Biochemist: Which surface of the target, a STAS domain-containing protein, does this nanobody cover?

Target: MVQYLNQQLVVSGKIDFENAEQQYQAGLAIIKKQQSFPLVVDLTELEHGSTLALAVLVQWLRETPKNTGLHFKNVPEKMLKIIQACHLQDDLQMI

Starting nanobody: EVQLVESGGGVVQPGGSLRLSCVASRINYDSLITAWYRQTPGNQRDWLATIFFFGIKLYADSVKGRFTVSRDNAKNTVYLQMNSLRPEDTALYYCRDLEDSYWGQGTLVTVSS

Co-folded model of the target and the binder:
């Protein structure tokens, strides 16, 4: 589930085939309403679907102007391995 | 345990095109994320392109605009279309499933006049 909580974009629970597009669009709407950047994307509560969640994160980056400034917090280890394999480390600002 | 098999390599002239295929060994295997790499002698494997199940595609700057990754789920196959090939594209090309880190054996592409 993707929500705006405590001035952060929070990704929690699971991302699967059934919900990924809905969660992508929910997060994109939140990002486009932001007046102050960077916006922290908090992955602490993501429990399942690291590969699907990464696809959503990349899609947010691609549909958002370069000056949006998304910062990604608490990236799961499985997702980090995929980020490294795809050479996304320079594109995803991880804190 | 899935084995990936690359094919479609060969010898082409500069400016030519080739399409590589990456086929999973198990029927109905659905890869969530597949990437293409290449390797020249004495170097590490270089990442080229990735395709996600949503159809999101990523490309290394060195191949952007010339290479296209695609998927045909009915054939359980991921393709790498390589256009405007250059001698520096000569390499052994690999596909990899990034979810579970399965690799293929590689297919050789030689670009020479």
């Amino acid at each position: 589930m993707v929500q705006y909580l405590n001035q952060q974009l929070v990704v929690s629970g699971k991302i699967d085939f059934e919900n990924a597009e809905q969660q992508y669009q929910a997060g994109l709407a939140i990002i486009k309403k932001q007046q102050s950047f960077p916006l922290v994307v908090d992955l602490t509560e993501l429990e399942h679907g690291s590969t699907l969640a990464l696809a959503v994160l990349v899609q947010w980056l691609r549909e958002t102007p370069k000056n949006t400034g998304l910062h990604f917090k608490n990236v799961p280890e499985k997702m980090l391995k995929i980020i490294q394999a795809c050479h996304l480390q320079d594109d995803l600002q991880m804190i | 345990e899935v084995q990936l098999v690359e094919s479609g390599g060969g010898v082409v002239q500069p400016g030519g095109s080739l399409r590589l295929s990456c086929v999973a060994s198990r029927i109905n295997y659905d890869s969530l994320i597949t990437a293409w790499y290449r390797q020249t002698p004495g170097n590490q494997r270089d990442w080229l392109a990735t395709i996600f199940f949503f159809g999101i595609k990523l490309y290394a700057d060195s191949v952007k605009g010339r290479f296209t990754v695609s998927r045909d789920n009915a054939k359980n196959t991921v393709y790498l279309q390589m256009n405007s090939l250059r001698p520096e594209d000569t390499a052994l090309y690999y596909c990899r499933d990034l979810e579970d880190s399965y690799w293929g054996q590689g297919t050789l592409v030689t670009v020479s006049s």

Structural biologist: A largely helical, hydrophobic face. It runs from the target's Phe17 across Thr51 and Ala55 to Ile82, Cys86 and Leu88, with Lys78 and Arg62 supplying positive charge. Every structure and binding outcome here is predicted rather than measured. Numbering is sequential along each chain, without an antibody scheme.

Biochemist: The starting design is our incumbent. What does K57L+R96K do?

Structural biologist: Predicted affinity falls. Binder position 57 keeps its backbone hydrogen bond to the target's Arg62, which needs no particular side chain, and position 96 loses only a glancing touch on target Ala85. These contacts hardly explain the drop.

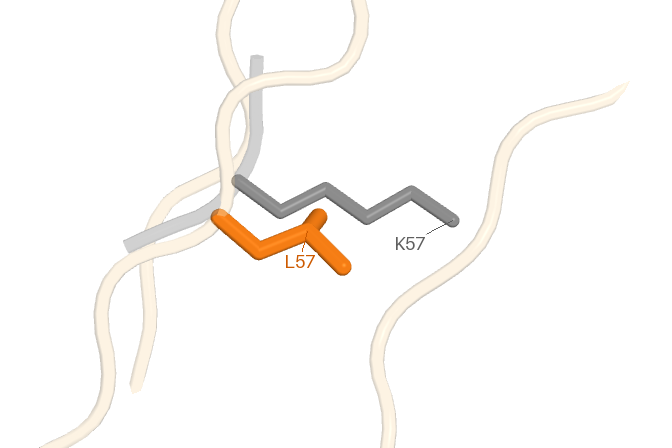
K57L, with no target residue near enough to draw; close-ups show old side chains gray, new ones orange and target residues blue. In every panel, a dashed line is a polar contact in that particular model; a bond that most other predictions lack is treated as absent in the text.

Biochemist: And L98W+E99Q, in CDR3?

Structural biologist: Predicted binding is greatly reduced, and no reliable complex emerges. The binder's Leu98 lay against target Ile82, Ala85 and Cys86, while its Glu99 hydrogen-bonded to target Thr51 and paired with Lys78. Tryptophan may be too bulky, and neutral glutamine cannot form that salt bridge; either could be responsible.

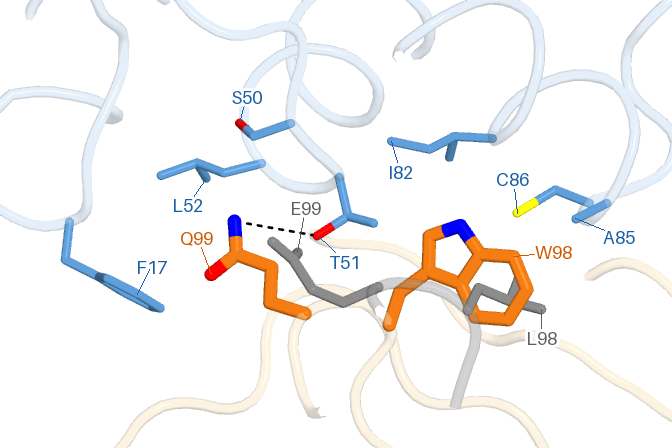
L98W+E99Q near target Thr51, Ile82, Ala85 and Cys86.

Biochemist: What about F53Y+L58T, in CDR2?

Structural biologist: This pair is predicted to strengthen binding and becomes the incumbent. Tyr53 retains the aromatic contact with target Phe17 and also reaches Leu52. The smaller Thr58 leaves target Leu88 and just grazes Arg62. Meanwhile, binder Phe54 gains target Val56 and Gln59, so the loop may settle better, though neither substitution can be credited alone.

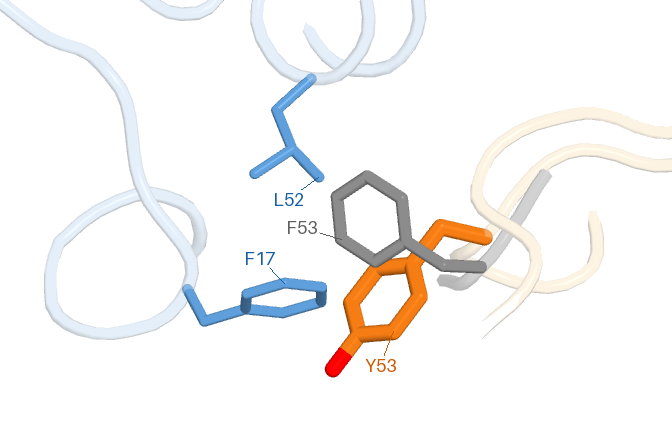
F53Y beside target Phe17 and Leu52.

Biochemist: What happens with I33A, in CDR1?

Structural biologist: Predicted affinity rises, and Ala33 is carried forward. Alanine still rests on the target's Thr51. Some packing disappears elsewhere, but binder Glu99 gains contact with target Ser50 and a hydrogen bond to the Thr51 backbone. Removing the branched side chain plausibly lets that glutamate sit closer.

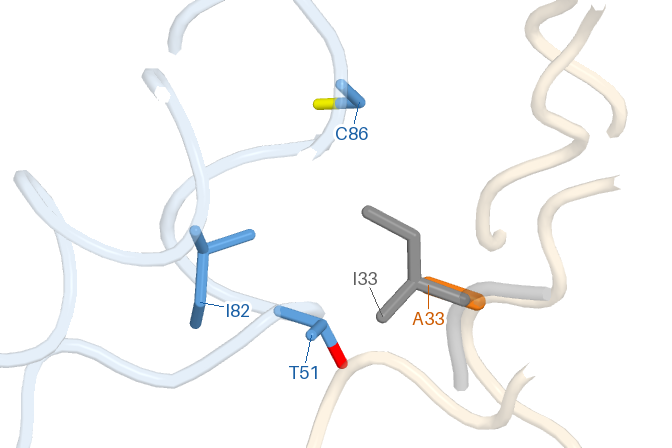
I33A with target Thr51, Ile82 and Cys86.

Biochemist: How does A33G+F54W compare?

Structural biologist: It is less likely to bind, by the model. Without the methyl group, Gly33 scarcely meets target Thr51, and binder Glu99 loses packing there too. Trp54 spreads further than phenylalanine, adding target Glu21 and Tyr24, but that broader contact does not rescue the pair.

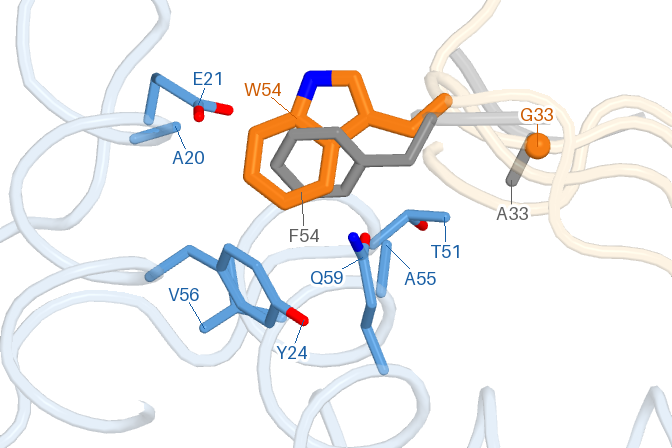
A33G+F54W with target Thr51, Ala20, Glu21 and Tyr24.

Biochemist: And Y53W+L98I?

Structural biologist: Predicted affinity falls sharply. Trp53 touches the same target residues as tyrosine, Phe17 and Leu52. Ile98 trades target Ile82 for Ala85, and binder Trp47 comes off target Cys86. Isoleucine branches nearer the backbone than leucine and may fit this patch poorly, though the tryptophan could contribute.

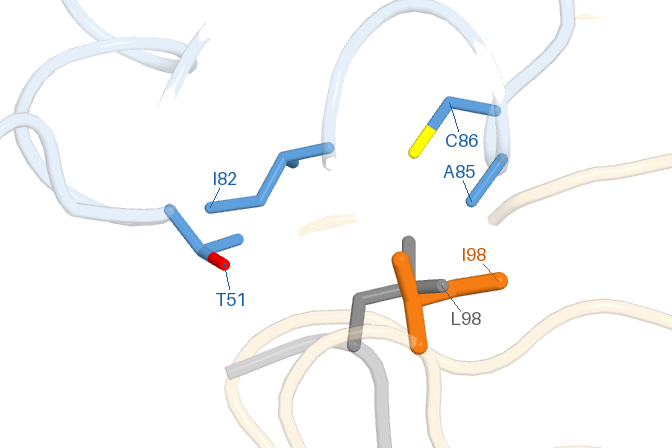
L98I near target Ile82, Ala85 and Cys86.

Biochemist: What if the tryptophan comes as F52I+Y53W?

Structural biologist: That is predicted to weaken binding greatly. Binder Phe52 spanned target Leu54, Ala55 and Leu88; isoleucine keeps Ala55 and shifts to Cys86. Trp53 abandons target Phe17 and Leu52 for Ala55, and framework Tyr37 loses its hydrogen bond to the target's Ala85 backbone. Changing both rings seems to unseat the interface.

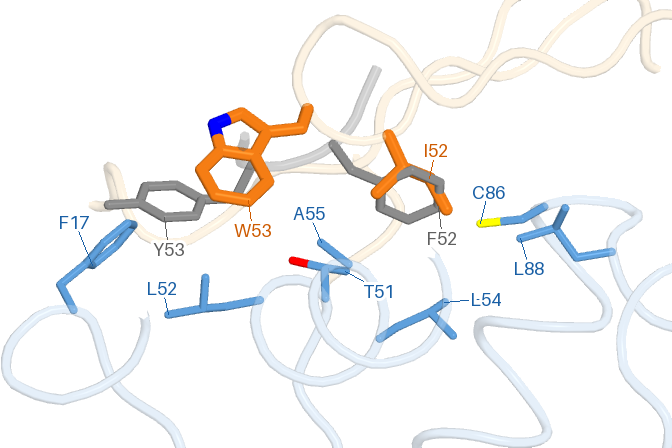
F52I+Y53W among target Phe17, Leu52, Leu54, Ala55 and Leu88.

Biochemist: How does D30R+I56S fare?

Structural biologist: Predicted binding is reduced. Arg30 leans on target Phe17, which aspartate only brushed. Ser56 hydrogen-bonds to target Gln59, but gives up isoleucine's packing against that residue and Ala55. The polar bond may be poor compensation for the lost hydrophobic cover.

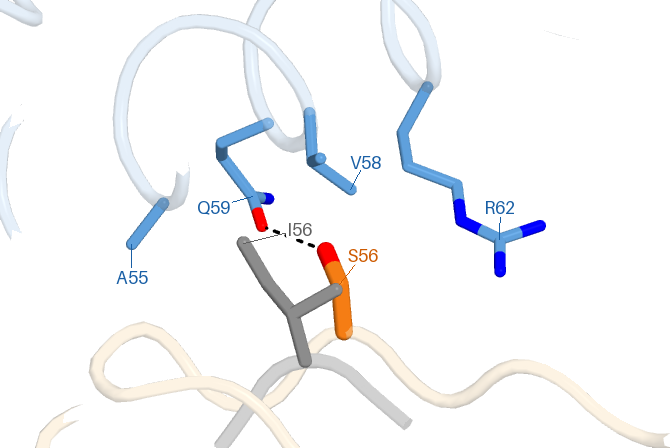
I56S near target Ala55, Val58, Gln59 and Arg62.

Biochemist: And S31Y alone?

Structural biologist: Predicted binding is essentially unchanged, so the incumbent stays. Serine had no consistent partner, whereas tyrosine lies against the target's Phe17. An added aromatic contact here brings no evident benefit.

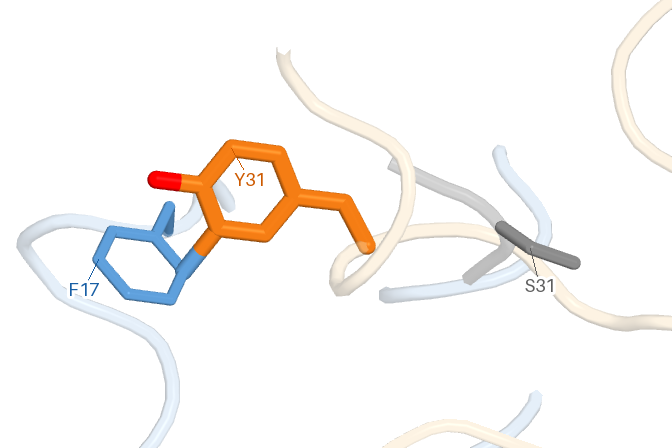
S31Y beside target Phe17, with the old binder laid onto the new pose.

Biochemist: Back in CDR3, what does L98M+E99H do?

Structural biologist: The design is far less likely to bind, by the model, which cannot place it with confidence. Methionine is hydrophobic but more flexible than the leucine resting on target Ile82 and Cys86. Histidine lacks the carboxylate that engaged target Thr51 and Lys78. Both Glu99 replacements suggest that charge matters, but each comes with a change at 98.

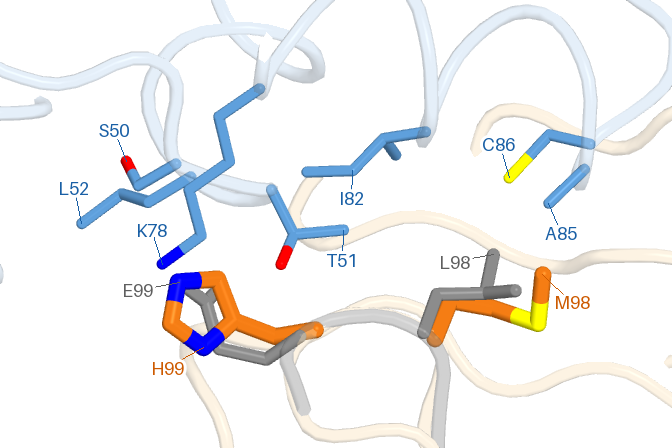
L98M+E99H with target Thr51, Lys78, Ile82 and Cys86.

Biochemist: What about Y29L+L32S?

Structural biologist: Predicted binding is improved, making this the incumbent. Position 29 has no persistent target contact before or after. Ser32 gives up leucine's contact with target Phe17 and only skims Thr51. However, binder Ser31 now meets Phe17, binder Thr50 regains target Cys86, and binder Phe54 reaches target Tyr24. A less bulky CDR1 may let its neighbours fit better.

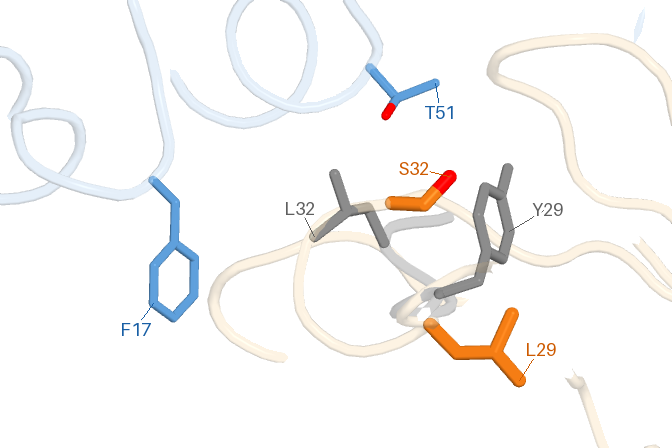
Y29L+L32S with target Phe17 and Thr51.

Biochemist: And S31R+L98Y on that design?

Structural biologist: There is a large fall in predicted affinity. Arg31 keeps serine's contact with target Phe17. Tyr98 hydrogen-bonds to the target's Ala85 backbone but loses Ile82, and binder Glu99 stops packing against target Ser50 and Thr51. The ring may displace CDR3, although this round does not isolate it.

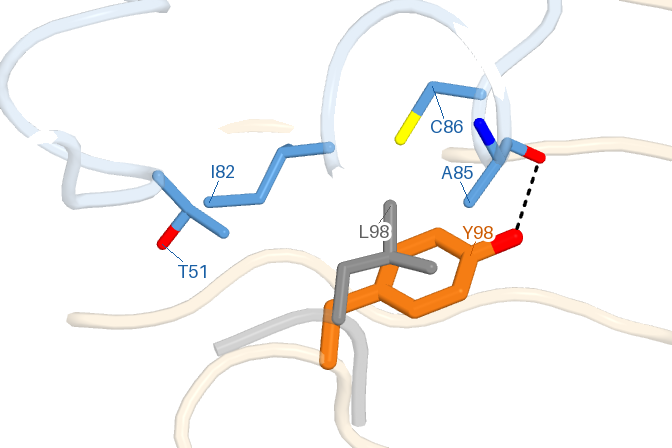
L98Y near target Thr51, Ile82, Ala85 and Cys86.

Biochemist: What do the hydroxyls of F52Y+F54Y do?

Structural biologist: They are predicted to weaken binding. Tyr52 retains phenylalanine's target partners. Tyr54 hydrogen-bonds to the target's Ala20 backbone but loses packing on Ala20, Glu21 and Tyr24. Burying hydroxyls costs their interactions with water, which the new bond may not repay.

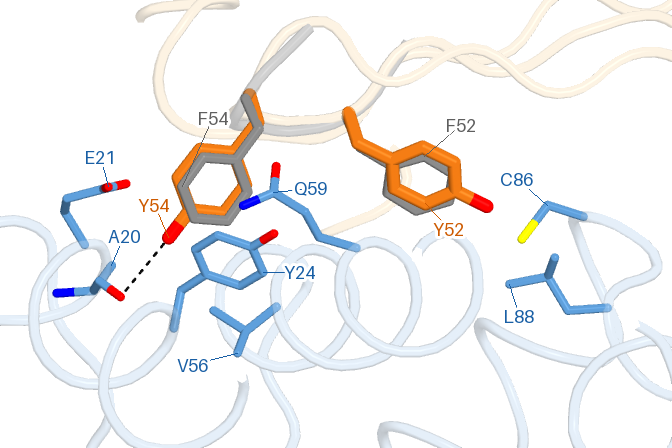
F52Y+F54Y with target Ala20, Glu21, Tyr24 and Leu88.

Biochemist: How about S32T+A33R?

Structural biologist: Predicted binding is drastically reduced, with no trustworthy placement. Binder Ala33 sat against target Thr51 and hydrogen-bonded to it through the backbone. A long, charged arginine probably cannot fit there, while threonine at 32 is the milder change.

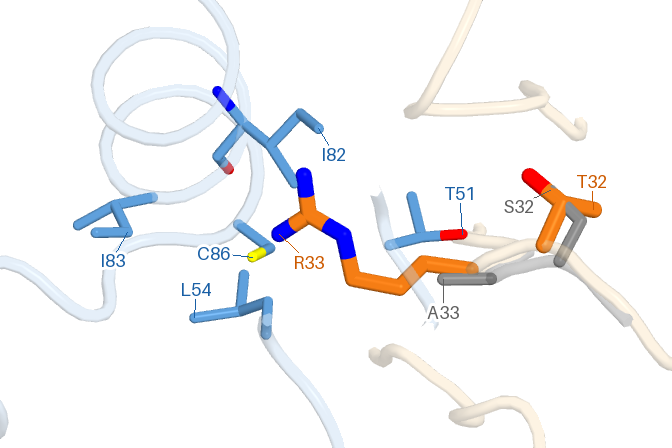
S32T+A33R laid onto the earlier design's pose, near target Thr51, Leu54, Ile82 and Cys86.

Biochemist: And T50F?

Structural biologist: Predicted affinity falls steeply. Phenylalanine keeps threonine's contact with target Cys86 and adds Leu88. But binder Trp47 loses Cys86, and binder Phe54 loses target Tyr24 and Gln59. This single substitution suggests that a ring here wedges the surfaces apart.

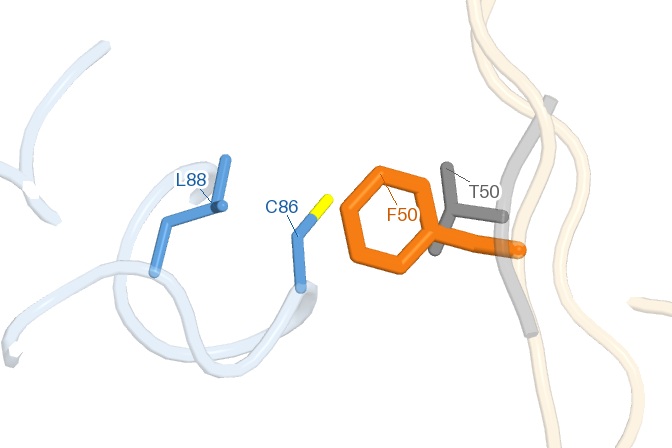
T50F against target Cys86 and Leu88.

Biochemist: What does S32Q+F54Y give?

Structural biologist: A design less likely to bind, by the model. Gln32, like serine, hardly touches target Thr51. Of phenylalanine's broad patch on the target, Tyr54 retains only Gln59. Both rounds with Tyr54 lose packing there, which points to its hydroxyl without proving the case.

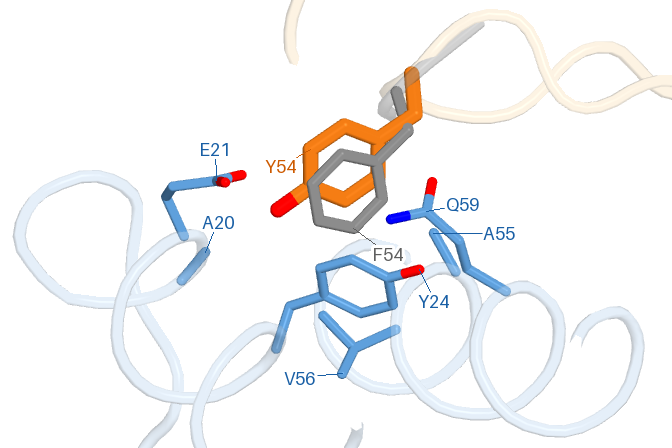
F54Y with target Ala20, Tyr24, Val56 and Gln59.

Biochemist: Which design is best overall?

Structural biologist: The one carrying Y29L+L32S+I33A+F53Y+L58T. Its predicted binding is greatly improved over the start, and its interface is modelled with confidence.

Final nanobody: EVQLVESGGGVVQPGGSLRLSCVASRINLDSSATAWYRQTPGNQRDWLATIFYFGIKTYADSVKGRFTVSRDNAKNTVYLQMNSLRPEDTALYYCRDLEDSYWGQGTLVTVSS

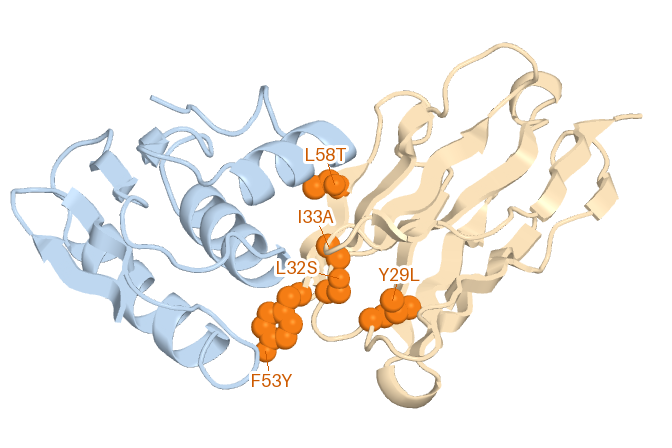
The final complex, target pale blue and binder pale orange, with side chains that differ from the start as orange spheres.

Biochemist: So what does this target want from a binder?

Structural biologist: The predictions favor an aromatic CDR2: Phe52 on target Leu54, Ala55 and Leu88; Tyr53 on target Phe17 and Leu52; and Phe54 across target Ala20, Tyr24, Val56 and Gln59. Hydrophobic Ile56 extends that cover.

In CDR3, they favor Leu98 against target Ile82 and Cys86, and acidic Glu99 linking target Thr51 and Lys78. Framework Tyr37 and Trp47, never varied, hold the target's Ala85 backbone and Cys86.

Small side chains suit the binder nearby: alanine at 33, threonine at 50 and, less certainly, serine at 32. Avoid bulk at 33 and 50, and be wary of glycine at 33, tryptophan at 53, or replacing Phe52, Phe54, Ile56, Leu98 or Glu99, remembering that those warnings come from paired substitutions. An extra contact seems to help little if it pulls neighbouring residues off the target.